# Substitutions in a nanobody against emfourin

The target was the protealysin inhibitor emfourin, from Bacteroidota.

Target sequence: MRYRIEISGGFSGIPKTYEGRANIEKEQLEKIIHYLEENTNESNPDLRDGQQYSFQIEEGTQSHSALFTEKSLPTELRQLLEQLAHPN

Starting nanobody, numbered sequentially along the chain: EVQLQASGGGLVQAGGSLRLSCAASGRTDGINMMAWFRQAPGKEREFVTAITWSSGSTSYTDSVKGRFTISRDNAKNTVYLEMNSLKPEDTAVYYCATTQLQFVVNPANSNLYAYWGQGTQVTVSS

Modelled complex:
């Protein structure tokens, strides 16, 4: 899995980007894709004052992306982001 | 809370076999992955193997591939470690561990496991 996760927006936030490759089990990859497809939020007035989380993943020829706000980001994807940010 | 009980350790001659068990109790409905770690005297704890609870997908450290087999019995909330062709360097306390995190990118990262058993001693004599 190739990934790129961008944290941006908000009043005082400095953009952060986490990108790389992770060897991830097929079943877990399917769960990640499911979260991205079911929890996608497009631009919304509620995004104006908060941080945004952009998830982009690629596996083989397929690509999946989603945009979340602080409120809409599932706890499970936040925990995944923490693991990708600290891969040790 | 999840409680883990590891058992099945003992003394065995090199080339022998043992079967370890780890039974989970308590709030087991969220278990995602169970793993075995081991710690030899004077060494840091190291990853041995893990199994994904729902899929049964497995991973192994290189030194045990082909000799050890992890399996699960979801009805009993139990995992097993079949250890064959045991060597003196397999001597350690074996710990089972589990996590309820929805995703585990690196099963060998011990920091991802919230619940740990007390361990069972495996001693392999030459």
């Amino acid at each position: 899995m190739r990934y790129r996760i961008e944290i941006s927006g908000g009043f005082s936030g400095i953009p952060k980007t986490y990108e790389g490759r992770a060897n991830i089990e097929k079943e877990q990859l399917e769960k990640i894709i499911h979260y991205l497809e079911e929890n996608t939020n497009e631009s919304n007035p509620d995004l104006r004052d908060g941080q945004q989380y952009s998830f982009q993943i690629e596996e083989g020829t397929q690509s999946h992306s989603a945009l979340f706000t602080e409120k809409s980001l599932p706890t499970e994807l936040r925990q995944l982001l923490e693991q990708l940010a600290h891969p040790n | 809370e999840v409680q883990l009980q590891a058992s099945g350790g003992g003394l065995v001659q090199a080339g022998g076999s043992l079967r370890l068990s780890c039974a989970a109790s308590g709030r087991t409905d969220g278990i995602n992955m169970m793993a075995w770690f081991r710690q030899a005297p004077g060494k840091e704890r190291e990853f041995v193997t893990a199994i994904t609870w729902s899929s049964g997908s497995t991973s192994y450290t290189d030194s045990v591939k082909g000799r050890f087999t992890i399996s699960r019995d979801n009805a009993k909330n139990t995992v097993y470690l079949e250890m064959n062709s045991l060597k003196p360097e397999d001597t350690a306390v074996y710990y089972c561990a589990t996590t309820q995190l929805q995703f585990v990118v690196n099963p060998a990262n011990s920091n991802l496991y919230a619940y740990w058993g007390q361990g069972t001693q495996v001693t392999v004599s030459s």

Nothing here was measured: every structure and every effect on binding is a prediction.

## V104E

The prediction for V104E was far worse binding than for the parent sequence, here the starting nanobody. Val104, in CDR3, had hydrogen-bonded through its backbone to target Gln28, but the mutant had no reliable pose. Glutamate has the same backbone, so the trouble probably lay in fitting a charged side chain there.

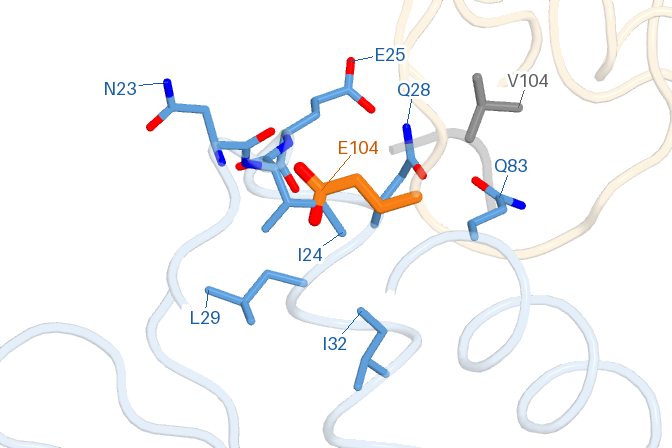
V104E overlaid on the parent pose near target Ile24, Gln28 and Ile32, with the old side chain gray, the new one orange and target residues blue. Here and below, any dashes link polar atoms that lie close in one sampled model; the description keeps to bonds found in a majority of the models.

## V104N

Modelled binding of the V104N mutant was also much weaker than the parent's, again with no dependable pose. Asparagine is neutral, so charge could not be the whole story. The position seemed to need valine's hydrophobicity or its branched shape.

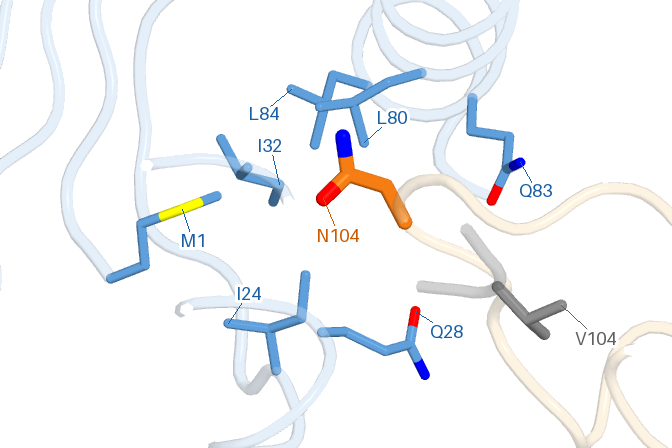
V104N overlaid on the parent pose near target Ile24, Gln28 and Ile32.

## N109D

N109D was predicted to reduce affinity sharply. Asn109, in CDR3, had rested against target Asn88, and the nearly isosteric aspartate left the complex without a convincing pose. The added charge may have been responsible, but that peripheral contact hardly explains so large an effect.

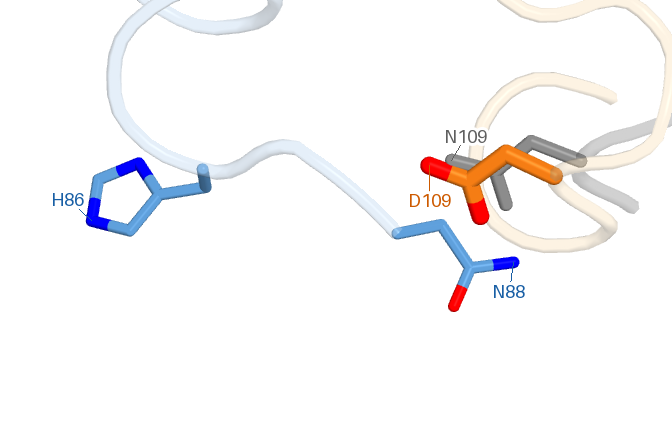
N109D with target His86 and Asn88.

## T52H/Q102L

With T52H/Q102L, computed binding improved, and this mutant became the parent. In CDR2, Thr52 had hydrogen-bonded to target Glu25, whereas His52 lay against Glu25 and Gln28. In CDR3, Gln102 had packed against target Glu76, and Leu102 reached Lys31 and Tyr35 as well. Binder Phe103 gained contact with Gln28, while Ser55 lost its bond to Glu27. Leucine plausibly suited the tyrosine ring and lysine's aliphatic stem, though neither substitution was tested alone.

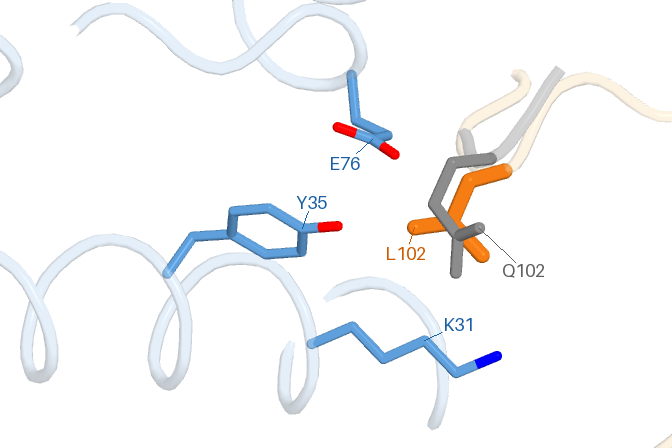
Q102L with target Lys31, Tyr35 and Glu76.

## M33Y

For the binder carrying M33Y, association was predicted to be more favorable, and the substitution was kept. Met33, in CDR1, had made no lasting contact, but Tyr33 hydrogen-bonded to target Gln28. Binder His52 also gained a bond to Glu25 and contact with Glu27. These gains apparently outweighed the loss of binder Ser57's bond to Glu25 and of the packing of Leu101 on Gln79 and Leu102 on Lys31.

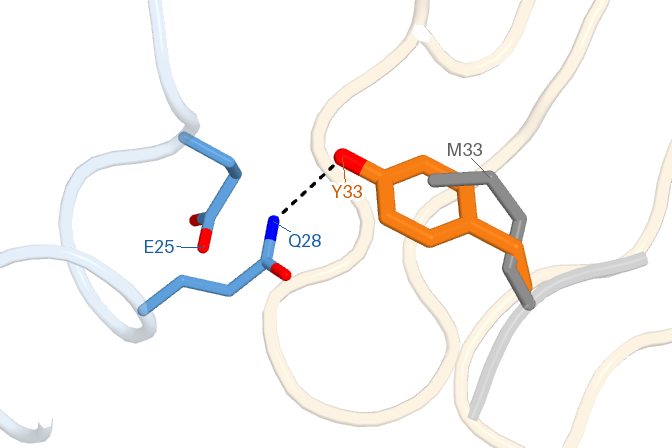
M33Y with target Glu25 and Gln28.

## H52S/V105I

H52S/V105I came out about level in the prediction and was not kept. Ser52 replaced histidine's bond to target Glu25 and broad packing with a bond to Glu27. In CDR3, Ile105 retained valine's backbone bond to target Gln83 and packing on Gln83 and Leu84, adding Ile24 and Leu80. Binder Asn32 took over the Gln28 bond from Tyr33, which now packed there, and Ser55 switched its bond from Glu25 to Glu27. Gains and losses may have cancelled.

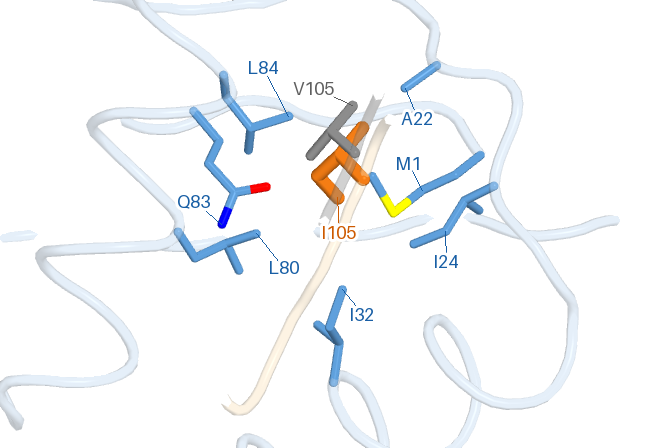
V105I with target Ile24, Leu80, Gln83 and Leu84.

## V104R/V105A

The V104R/V105A mutant was modelled as binding far more weakly than the parent. The valines had made backbone bonds to target Gln28 and Gln83, and without them no trustworthy pose emerged. Arginine brought charge to a position that had rejected polar residues, while alanine offered less surface to target Leu84. Either could have been responsible.

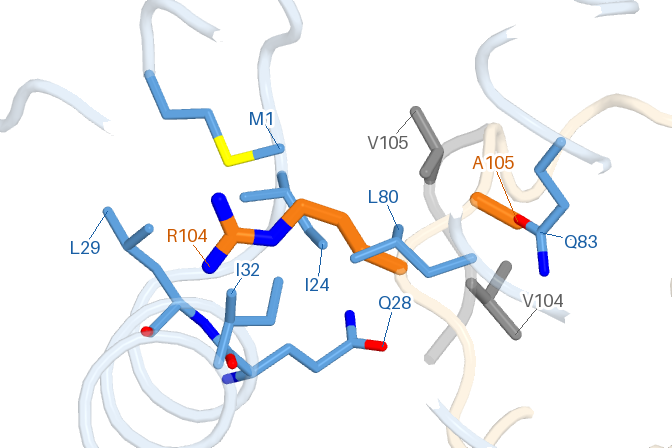
V104R/V105A overlaid on the parent pose near target Ile24, Gln28, Leu80 and Gln83.

## S55D/N106I

S55D/N106I was expected to lower affinity greatly, and the mutant could not be placed with confidence. Ser55, in CDR2, had bonded to target Glu25 and packed against Glu27, while Asn106, in CDR3, only grazed Gln83. Repulsion between aspartate and the two glutamates was a likely cause, although the isoleucine may have contributed.

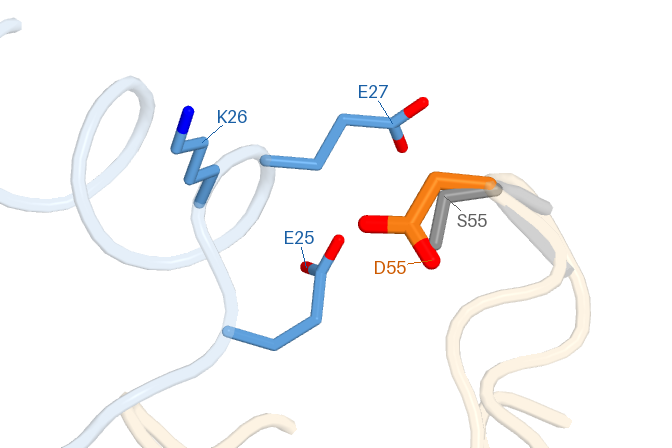
S55D overlaid on the parent pose near target Glu25, Lys26 and Glu27.

## H52N

Predicted binding improved with H52N, which was carried forward. Histidine had touched target Glu25, Glu27 and Gln28 but bonded only to Glu25. Asn52 bonded to both glutamates, which threonine, histidine and serine had not managed, probably because its amide can donate two hydrogen bonds. Binder Asn32 gained a bond to Gln28, Tyr33 went from bonding to packing there, and the Leu102 backbone bonded to target Lys31.

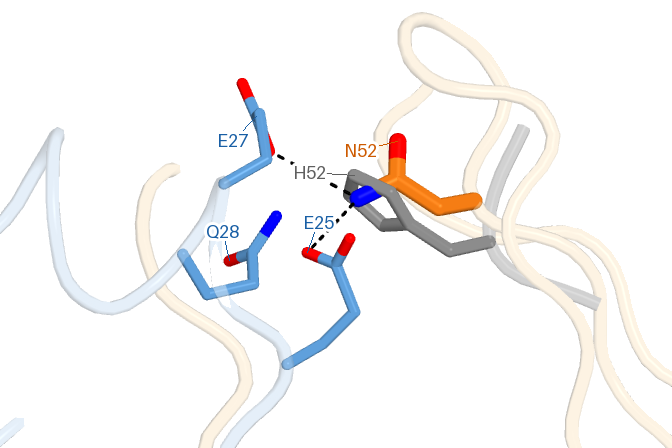
H52N with target Glu25, Glu27 and Gln28.

## S54N/N109T

With S54N/N109T, modelled association was on par with the parent's, which stayed in place. Ser54, in CDR2, had bonded to target Glu27, which Asn54 merely brushed. Binder Asn109 by now only skimmed target His86, Pro87 and Asn88, and Thr109 skimmed Pro87 alone. Neither original side chain appeared essential.

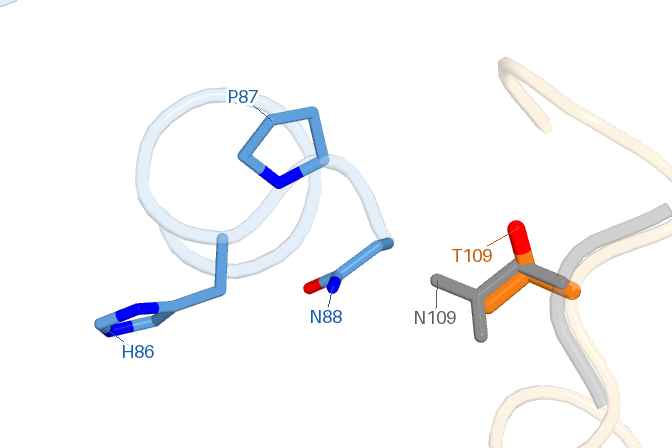
N109T with target His86, Pro87 and Asn88.

## V105D/L112P

The forecast for V105D/L112P was far worse binding, with no credible pose. Val105 had packed against target Gln83 and Leu84, and Leu112, also in CDR3, against Gln83. Aspartate would put a charge on a largely hydrophobic surface, and proline could distort the loop, but their effects could not be separated.

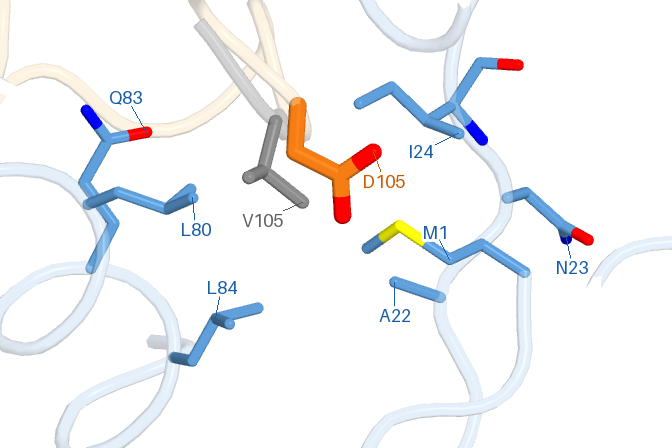
V105D overlaid on the parent pose near target Ile24, Leu80, Gln83 and Leu84.

## Y33L

Computed binding of the Y33L mutant was much weaker than the parent's. Tyr33 had packed against target Gln28, whereas leucine, like the original methionine, found no stable contact. Three hydrogen bonds also went: binder Asn32 to Gln28, Asn52 to Glu27 and Leu102 to Lys31. New packing of binder Leu102 on Lys31 and Val105 on Ile24 did not compensate. The tyrosine seemed to support the surrounding polar network.

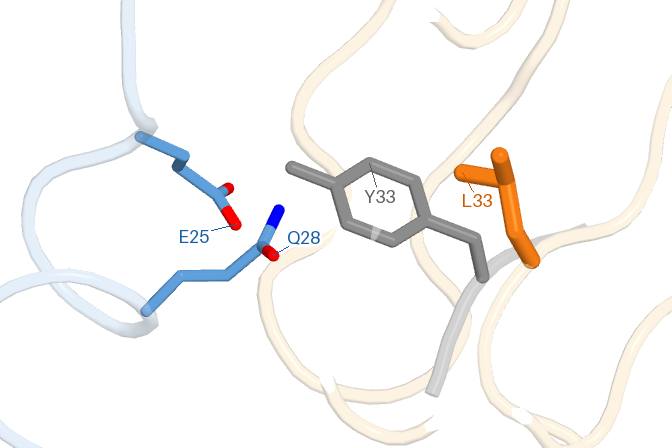
Y33L with target Glu25 and Gln28.

## S55A

S55A was predicted to preserve affinity and was not adopted. Alanine lost serine's bond to target Glu25 but still packed against Glu27. Binder Tyr33 and Ser57 now bonded to Glu25, and Asn52 packed against it in place of Ser57. Neighboring donors could apparently stand in, suggesting that losing this hydroxyl was not what undid S55D/N106I.

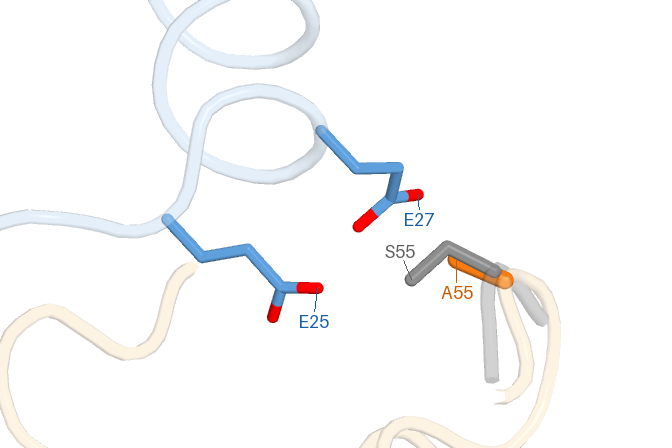
S55A with target Glu25 and Glu27.

## V104I

Predicted binding held with V104I, and the parent kept its valine. Ile104 made the same backbone bond to target Gln28. Set beside glutamate and asparagine, this pointed to a preference for a branched hydrophobic residue, with no evident reward for the extra carbon.

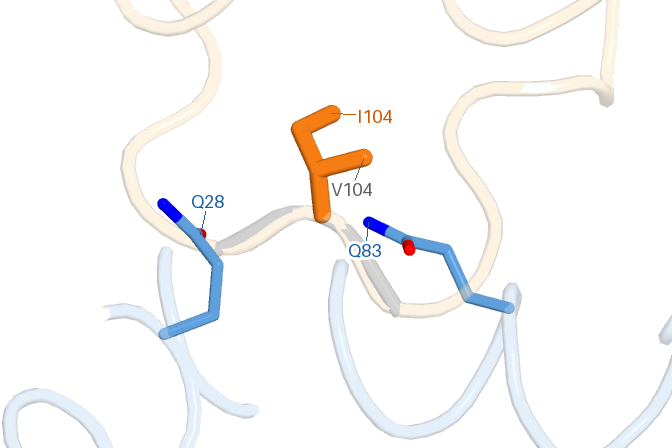
V104I with target Gln28 and Gln83.

## L101M

For the binder carrying L101M, computed association matched the parent's, so leucine stayed. Both side chains at this CDR3 position packed against target Gln79, a contact that seemed to need no exact shape.

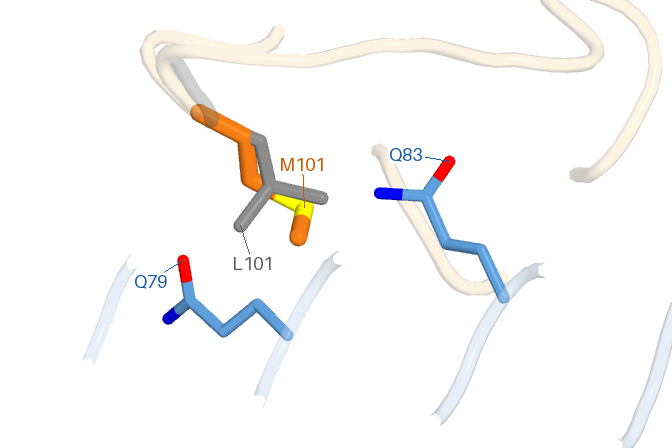
L101M with target Gln79 and Gln83.

## S57A

S57A made no real difference to the prediction and was not retained. Alanine packed against target Glu25 just as this CDR2 serine had, although binder Ser55 lost its bond to that glutamate. The Ser57 hydroxyl appeared dispensable.

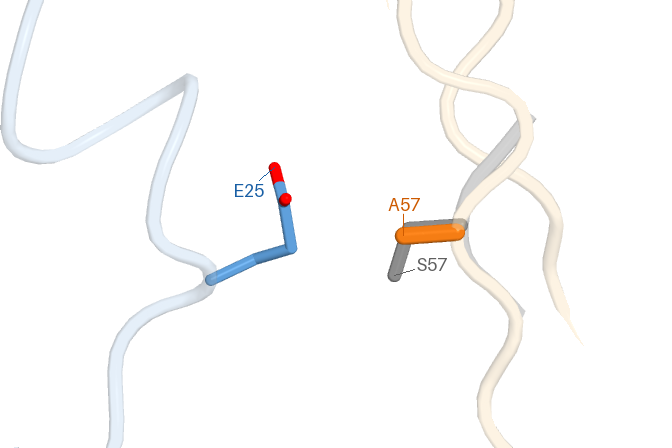
S57A with target Glu25.

## What the predictions favor against emfourin

The best design carried M33Y/T52N/Q102L. It had a confidently modelled interface and was predicted to bind far better than the starting nanobody.

Final sequence: EVQLQASGGGLVQAGGSLRLSCAASGRTDGINYMAWFRQAPGKEREFVTAINWSSGSTSYTDSVKGRFTISRDNAKNTVYLEMNSLKPEDTAVYYCATTQLLFVVNPANSNLYAYWGQGTQVTVSS

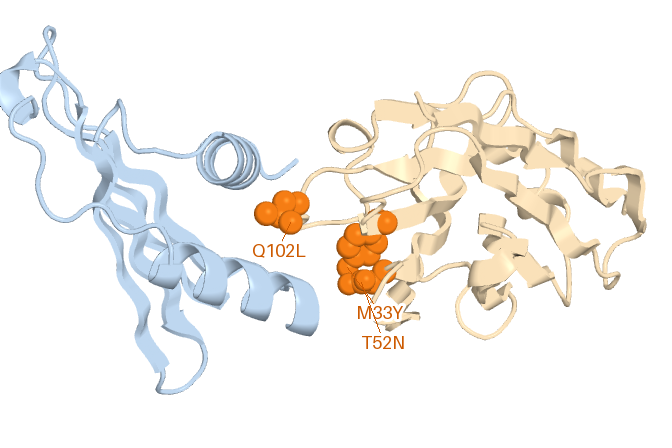
The final complex, with the target pale blue, the binder pale orange and side chains that differ from the start shown as orange spheres.

The predictions favor a hydrophobic CDR3 laid against the target's helices. Binder Phe103, never varied, sat at the center, touching target Lys31, Ile32, Tyr35, Glu76 and Leu80. Leucine at 102 extended that packing, though it was introduced only as part of a pair. Branched hydrophobic residues suited 104 and 105, and backbone bonds from binder residues 102–105 to target Lys31, Gln28 and Gln83 secured the loop.

On the polar side, the predictions favor tyrosine at binder position 33, against target Gln28, and asparagine at 52, bridging Glu25 and Glu27. Binder positions 54, 55, 57 and 101 accepted the conservative changes tried.

They argue against polar or charged residues at 104, leucine in place of Tyr33, and aspartate at 109. Aspartate at 55 or 105, alanine at 105, isoleucine at 106 and proline at 112 also deserve caution, though each fared badly only alongside a second substitution.